# A nanobody against ATP synthase subunit epsilon

The target is the epsilon subunit of the F1 part of ATP synthase from Bacteroidota, or possibly one domain of it. The site is a surface of beta strands and adjoining loops, with both hydrophobic and charged side chains.

Target sequence: MKLEIITPEQIVFSGEVSLVTVPGTKGRFTILEHHAPIISSLDAGIITYRVDGNDVNIQSGGGFLEMSNNLISIAVESIDE

Starting nanobody (VHH) sequence: QVQLVESGGGSVQAGGSLRLSCAASGSISGIVATGWYRQAPGKQRELVAAILSSGFPMYADFVKGRFTISRDNAKNTVYLQMNSLKPEDTAVYYCKALQRKGPDSPDAYSYWGQGTQVTVSS

A model of the two together, with the target as the first chain:
């Protein structure tokens, strides 16, 4: 599945992933391949995505997630390094 | 290349409203975000609002529901509706567009407009 993570300042990530875990407003949840379409608000917290078997963590300031057509789009207000 | 032209700035009394426009032209394919920034005298440029290609809007905390960002795809124009203006909103407002360098690239070009002055008098 394809993931894009974008802030107003930059494209944080664009590429193929095997999972994404996000801090949803109702709790953290994980999206795997073939997940049903979903729209969710995100709290500030850690977004984790897996590329080639490796997990990458980014700290974000909160935002929005939409999944449709095997594309996960995440918009966040900010990221920390 | 992308060209951005801002308009709609001007002078208004506190409590008033203005609508800023940012018209994009040129090779506009691949724009992933368009936003408004402002810079007051002696201050650093700061994000006001942005709208993503998905239509998702983002606002700085100081906006507090006073501003609304929107996009007209037919005109390739992004608007900033500014209501309940305060003297503290006085600044030059700049439009910025973020354009993906390629279909799968994590890199982007940034383009800036020339700015439009907004002045709010008490």
């Amino acid at each position: 599945m394809k993931l894009e993570i974008i802030t107003p300042e930059q494209i944080v990530f664009s590429g193929e992933v095997s999972l994404v875990t996000v801090p949803g407003t109702k709790g953290r949840f994980t999206i795997l391949e073939h997940h049903a379409p979903i729209i969710s608000s995100l709290d500030a917290g850690i977004i984790t995505y897996r590329v080639d078997g490796n997990d990458v963590n980014i700290q974000s300031g909160g935002g929005f997630l939409e999944m449709s057509n095997n594309l996960i789009s995440i918009a966040v207000e900010s990221i920390d390094e | 290349q992308v060209q951005l032209v801002e308009s709609g700035g001007g002078s208004v009394q506190a409590g008033g409203s203005l609508r800023l426009s940012c018209a994009a032209s040129g090779s506009i394919s691949g724009i992933v975000a368009t936003g408004w920034y402002r810079q007051a005298p002696g201050k650093q440029r700061e994000l006001v609002a942005a709208i993503l290609s998905s239509g998702f809007p983002m606002y700085a905390d100081f906006v507090k529901g006073r501003f609304t960002i929107s996009r007209d795809n037919a005109k390739n124009t992004v608007y900033l509706q500014m209501n309940s203006l305060k003297p503290e909103d006085t600044a030059v407002y700049y439009c910025k567009a973020l354009q993906r360098k390629g279909p799968d690239s994590p890199d982007a070009y940034s383009y800036w407009g020339q700015g439009t002055q907004v002045t709010v008098s008490s």

All structures and binding outcomes here come from computation, not measurement. Numbering runs sequentially along each chain.

In the starting model, the binder's CDR2 lies against target F64, A75, V76 and E77. Binder L47, A50 and M58 surround target P8, while binder Y37 and K96 make polar contacts with target E9. CDR3 covers target I11 and forms salt bridges to target K2 and E4. Each candidate makes replacements in the baseline, the best binder so far, and is compared with it.

## CDR2 and the strands around target A75

Candidate 1 carries F56A and D107V and is predicted to diminish binding. In the baseline, binder F56 rests on target G63, F64 and A75, while D107 in CDR3 only grazes target I11. The candidate cannot be placed reliably, so its contacts are unknown. Removing the ring plausibly uncovers a hydrophobic patch, though the two replacements cannot be separated.

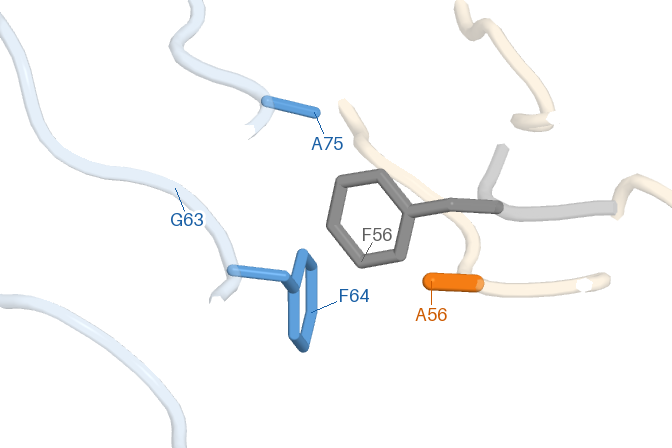
F56A beside target G63, F64 and A75, with the old side chain gray, the new one orange and target residues blue. These views use one predicted model apiece and draw its polar contacts as dashes; a bond that most other predictions lack is treated as absent in the text.

Candidate 2 combines S54R, F56L, P57I and P106V, which together are predicted to boost binding. Binder S54 has no stable partner, but the longer, positive R54 forms a salt bridge with target E66, hydrogen-bonds to S68 and S73, and leans on L71. Binder L56 sits on target S73 and A75, I57 skims target F64, and the unchanged L52 gains target I6. In CDR3, V106 settles against target I11 and F13, where proline only brushed I11. Charge pairing and hydrophobic contact may both contribute. All four replacements enter the baseline.

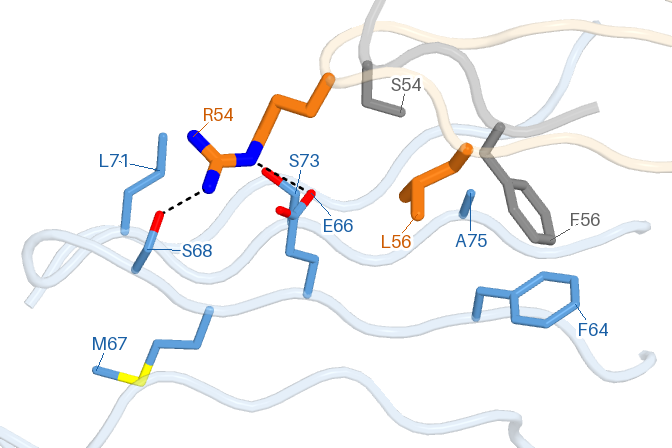
F56L and S54R with target F64, E66, S68, L71, S73 and A75.

With L52T and M58L, candidate 3 is predicted to boost binding. The smaller binder T52 keeps target I6 but gives up A75. Binder L58 meets the same target residues as methionine: P8, A75, V76 and E77. Elsewhere, binder R54 gains packing with target S73, L56 reaches target F64, and K96 hydrogen-bonds to the backbone of target P8. The pair may let the whole surface seat more closely, and both are carried forward.

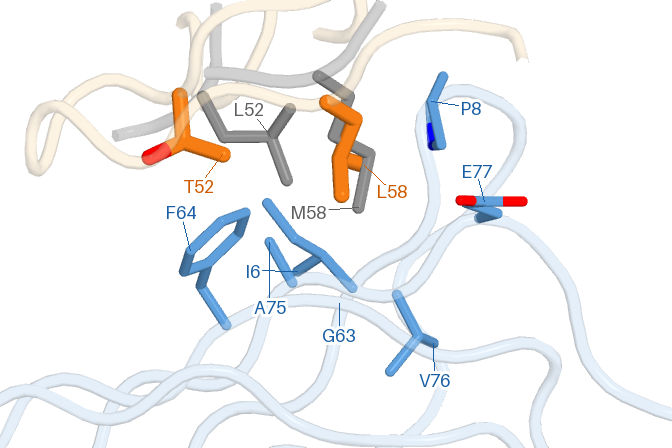
M58L and L52T among target I6, P8, F64, A75, V76 and E77.

## The patch at target I11 and the charged rim

Candidate 4 introduces V32I and D104N and is predicted to diminish binding. In CDR1, isoleucine contacts target I11 just as valine does. In CDR3, neutral N104 hydrogen-bonds to target K2 in place of the aspartate's salt bridge, and binder V106 comes away from target I11 and F13. Either loss could account for the result.

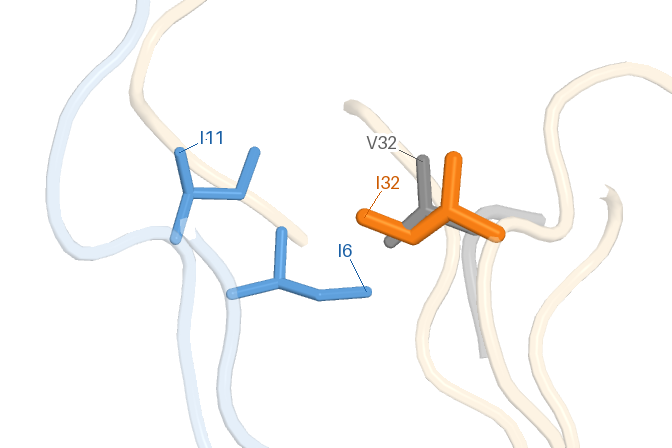
V32I next to target I6 and I11.

R54L, I57Y, Y59I and R100E make up candidate 5, which is predicted to diminish binding sharply. No dependable arrangement of the complex emerges. Leucine cannot reproduce binder R54's polar bonds to target E66 and S68, and glutamate puts a negative charge where binder R100 pairs with the acidic target E4. These are likelier causes than the changes at binder I57 and Y59, which lie at the fringe of the baseline interface.

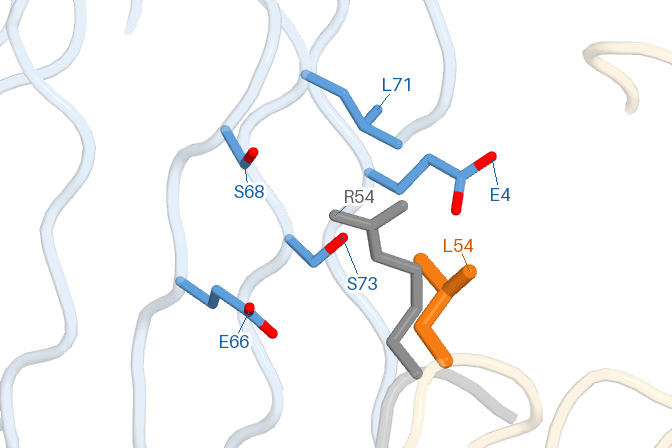
R54L with target E4, E66, S68, L71 and S73.

Candidate 6 restores two starting prolines through I57P and V106P, and is predicted to diminish binding. Binder position 57 stays in marginal contact with target F64. Binder P106 only skims target I11, without valine's hold on I11 and F13, and binder V32 also loses target I11. Poorer coverage of this hydrophobic patch is a reasonable explanation.

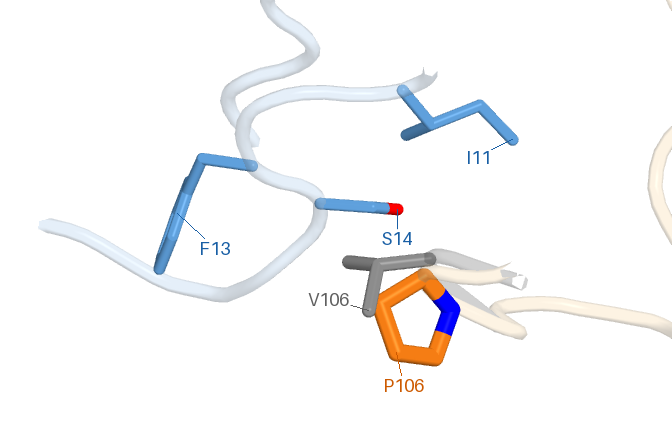
V106P beside target I11, F13 and S14.

Y59W and S105N, in candidate 7, are predicted to diminish binding. Before and after, binder position 59 hardly reaches target E77, and position 105 hardly reaches target I11. A close approach between the negative charges of binder D61 and target E77 disappears, which should if anything help. The contacts do not explain this result.

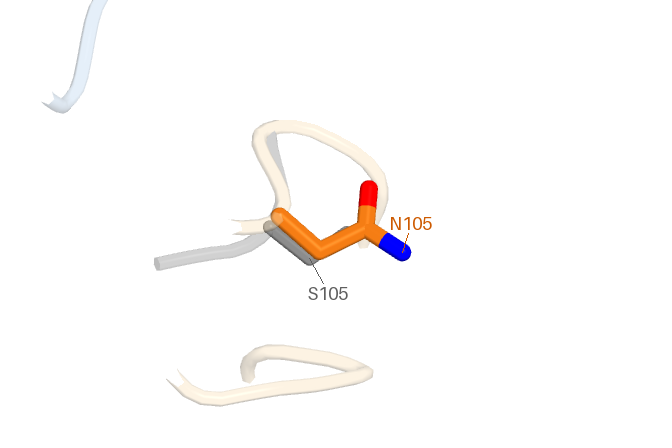
S105N, with no target residue near enough to be drawn.

## CDR1 and CDR2 between target P8 and E66

Candidate 8 brings A33F, L56N, Y59H and A108G, and is predicted to diminish binding greatly. In CDR1, F33 spreads over target I6, T7, P8 and A75, where alanine only grazed I6. Polar binder N56, however, keeps target F64 while losing S73, I74 and A75. It hydrogen-bonds to target E66, which loses its salt bridge to binder R54. Binder G108 lacks the methyl group that met target I11, and H59 stays peripheral. The losses may outweigh the ring's new contacts, or the ring itself may be too bulky.

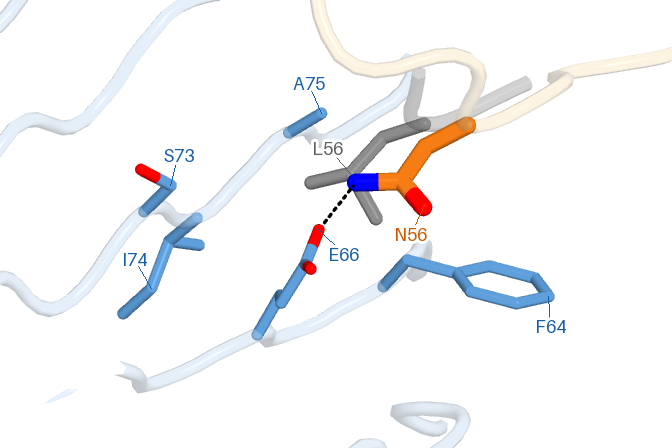
L56N with target F64, E66, S73, I74 and A75.

Candidate 9 pairs A33M with S110T and is predicted to boost binding. The flexible, nonpolar binder M33 extends onto target I6, T7 and P8, largely beyond alanine's reach. Binder V32 gains target I6 and L56 gains target E66, while binder T52 and R54 lose their packing with target I6 and S73, respectively. Position 110 in CDR3 has no lasting contact in either form, so methionine is the likelier contributor, although it is not tested alone. Both replacements join the baseline.

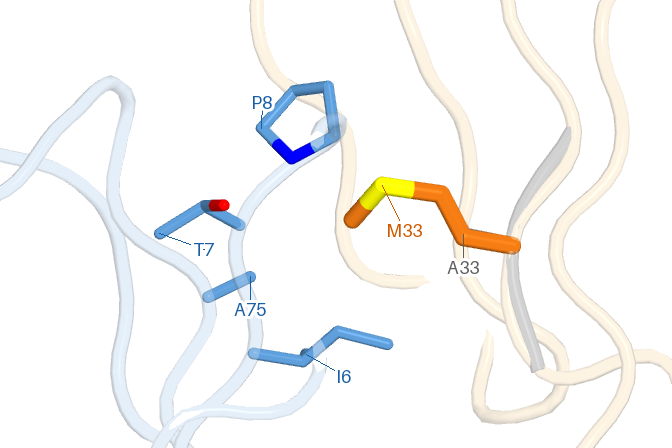
A33M beside target I6, T7, P8 and A75.

## The CDR2 and CDR3 flanks

In candidate 10, L56F and V106P are predicted to diminish binding steeply. Binder F56 retains target F64, E66 and A75 but misses S73 and I74, suggesting that a flat ring fits this strand less well than branched leucine. Binder R54 shifts its packing from target L71 to S73, and L58 picks up target F64. Binder P106 again gives up close contact with target I11 and F13, so both flanks are disturbed at once.

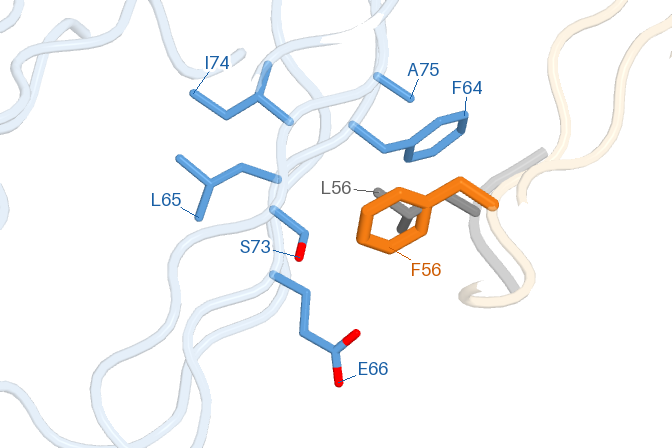
L56F among target F64, L65, E66, S73, I74 and A75.

Candidate 11, with R100Y and V106R, is predicted to diminish binding. Binder Y100 exchanges the salt bridge to target E4 for a hydrogen bond and lies against target I11 and S14. Binder R106 contacts target V12 and hydrogen-bonds to its backbone, leaving I11 and F13. A long, charged side chain seems a poor substitute for valine on that nonpolar patch, though tyrosine may share the cost.

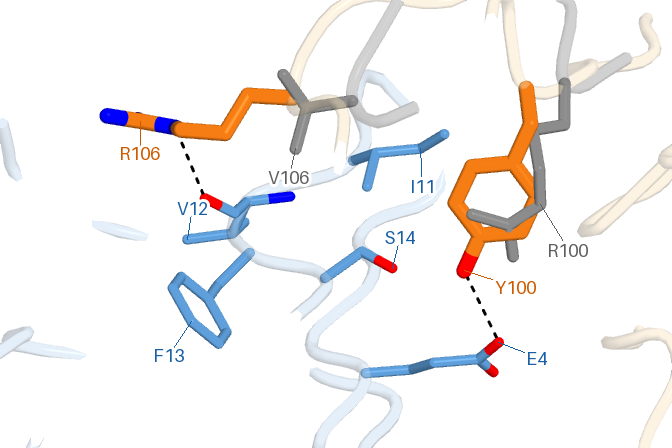
R100Y and V106R with target E4, I11, V12, F13 and S14.

Candidate 12 returns to starting residues with L56F, I57P, L58M and V106P, and is predicted to diminish binding. Binder F56 touches target I39, F64 and E66 but leaves S73, I74 and A75. Binder M58 keeps leucine's partners, and P57 remains marginal. Binder P106 only brushes target I11 and S14, V32 loses target I11, and R54 loses target L71. The drop is milder than for candidate 10, despite including both of its replacements, which suggests that their effects depend on their neighbors.

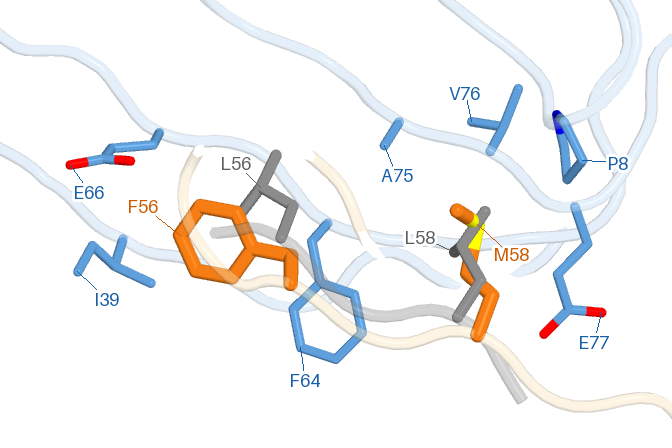
L58M and L56F with target P8, I39, F64, E66, A75, V76 and E77.

R54Y, I57W, L58Y and R100H together give candidate 13, predicted to diminish binding by a wide margin. Binder Y54 hydrogen-bonds to target E4 and rests on L71 and S73, abandoning E66 and S68. Binder Y58 loses target V76, and W57, for all its size, still only grazes target F64. Binder H100 makes a hydrogen bond to target E4 in place of a salt bridge, and L98 slips off target E9. Lost charge pairing and aromatic crowding in CDR2 are both possible causes.

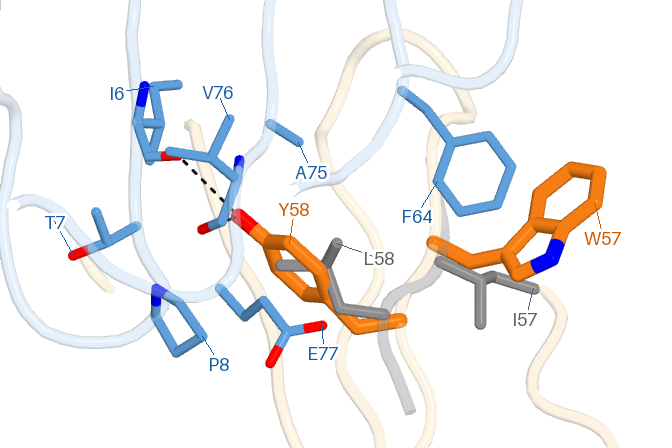
L58Y and I57W near target I6, P8, F64, A75, V76 and E77.

Candidate 14 contains A50V and L58G, a pair predicted to diminish binding severely. In the baseline, binder L58 spans target P8, A75, V76 and E77, and A50 in the same CDR sits just at the edge of target P8. The candidate yields no trustworthy bound structure. Glycine probably leaves a hollow and loosens the loop, while valine's effect is unknown.

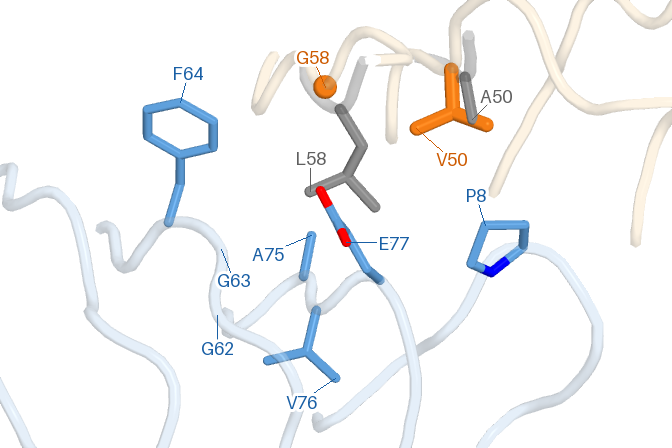
L58G and A50V with target P8, F64, A75, V76 and E77.

The replacements in candidate 15, R54P and D107K, are predicted to diminish binding. Binder P54 comes only faintly into contact with target E66 and S73, without arginine's salt bridge to E66, hydrogen bond to S68 or packing against L71. Binder position 107 just skims target I11 with either charge, so the missing arginine is the more evident explanation.

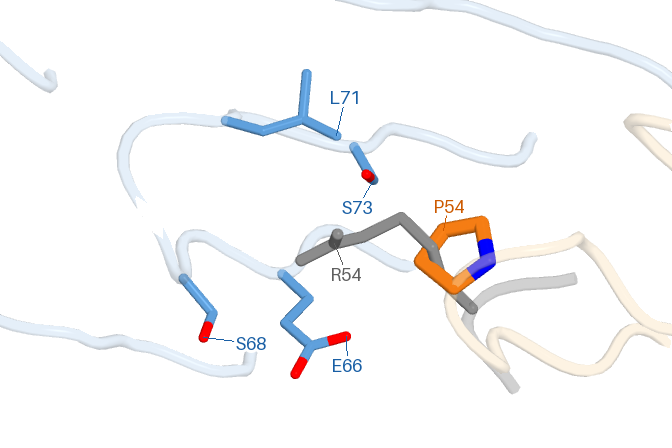
R54P beside target E66, S68, L71 and S73.

## The target's N-terminal strands and their surroundings

Candidate 16 makes V32Y and I57E and is predicted to diminish binding strongly. Binder Y32 keeps valine's partners, target I6 and I11, and E57 stays at the margin of target F64. Binder T52 gains target I6, while L98 loses target Q10. These modest shifts do not account for so large a drop. Tyrosine's bulk, or glutamate's charge near an acidic surface, may play a part.

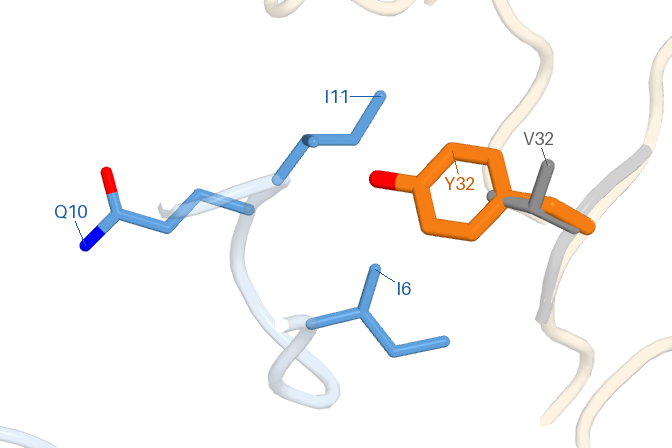
V32Y next to target I6, Q10 and I11.

A50L and D104H, in candidate 17, are predicted to diminish binding. Binder L50 makes fuller contact with target P8, as does Y37. However, binder Y37 loses its hydrogen bond to target E9, L98 loses that same residue, and M33 loses target T7. The larger leucine may be displacing this target loop. Binder H104 still lies against target K2, but without the aspartate's salt bridge.

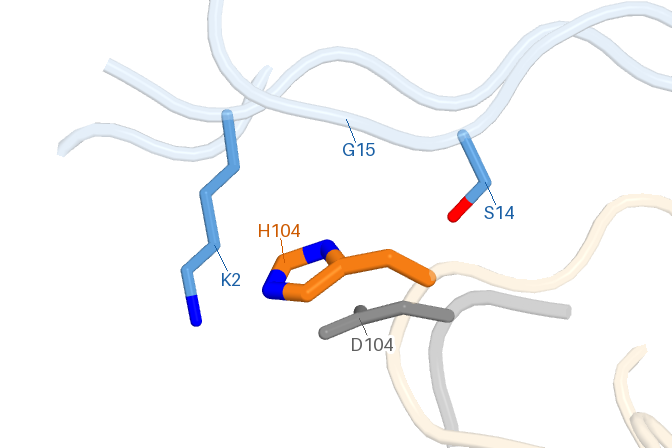
D104H with target K2, S14 and G15.

Candidate 18 combines L56F, I57P, D104G and V106P and is predicted to diminish binding substantially. Binder F56 holds only target F64 and E66, P57 makes no persistent contact, and R54 loses target L71. In CDR3, G104 cannot pair with target K2, and P106 scarcely reaches target I11. Compared with candidate 12, this design keeps binder L58 and lacks D104, so its larger drop is consistent with a useful salt bridge to target K2.

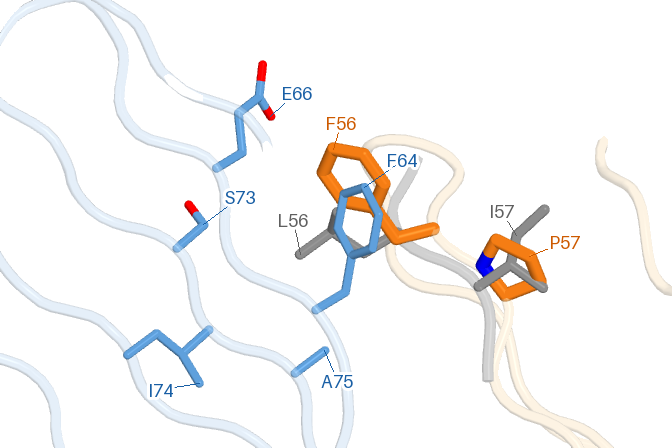
L56F and I57P among target F64, E66, S73, I74 and A75.

Candidate 19 carries T52S and R100T and is predicted to boost binding. Binder position 52 moves from a glancing contact with target A75 to one with I6. Binder T100 gives up the salt bridge to target E4 and only brushes I11, so that bridge is dispensable in this setting. Meanwhile binder R54 regains packing with target S73, and D104 adds target S14. Smaller side chains may let their neighbors settle, although the replaced residues' own contacts do not explain the gain. Both replacements are kept.

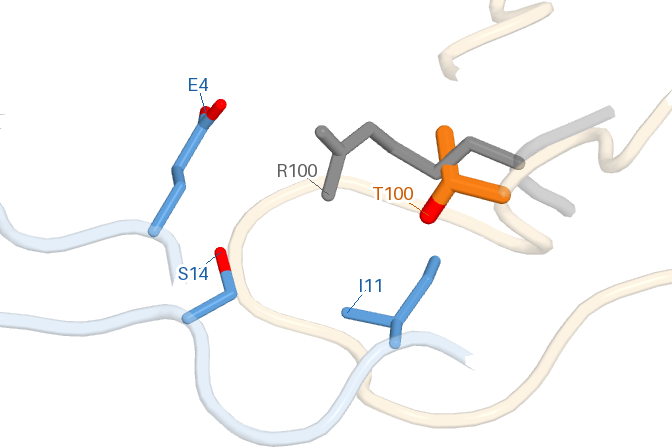
R100T beside target E4, I11 and S14.

## The whole interface

Candidate 19 is the best design overall, with predicted binding far better than that of the start. It carries A33M, L52S, S54R, F56L, P57I, M58L, R100T, P106V and S110T.

Final nanobody sequence: QVQLVESGGGSVQAGGSLRLSCAASGSISGIVMTGWYRQAPGKQRELVAAISSRGLILYADFVKGRFTISRDNAKNTVYLQMNSLKPEDTAVYYCKALQTKGPDSVDAYTYWGQGTQVTVSS

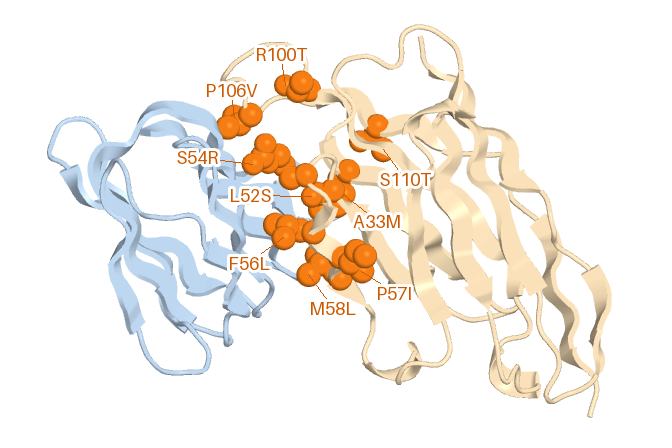
The whole final complex, target in pale blue and binder in pale orange, with side chains that differ from the start as orange spheres.

The predictions favor a hydrophobic center built from aliphatic side chains of moderate size. On the binder, that means methionine at 33 over target I6, T7 and P8, leucine at 56 across target F64 and S73 to A75, and leucine at 58 between target P8 and E77. Binder V32, V106 and A108 cover target I11, with V106 also reaching target F13. Binder L47 and a small A50 flank target P8.

Around this center, they favor complementary charges: binder R54 for target E66, and binder D104 for target K2. Binder K96 and Y37 hold target E9, though neither is varied here. Small polar residues are accommodated at binder positions 52 and 100.

Because every candidate changes several residues, these preferences are inferences from combinations. On that basis, the predictions disfavor aromatic rings at binder positions 32, 56 and 58, proline or arginine at 106, cutting 56 or 58 down to a minimal residue, enlarging 50, and removing the charge at 54 or 104.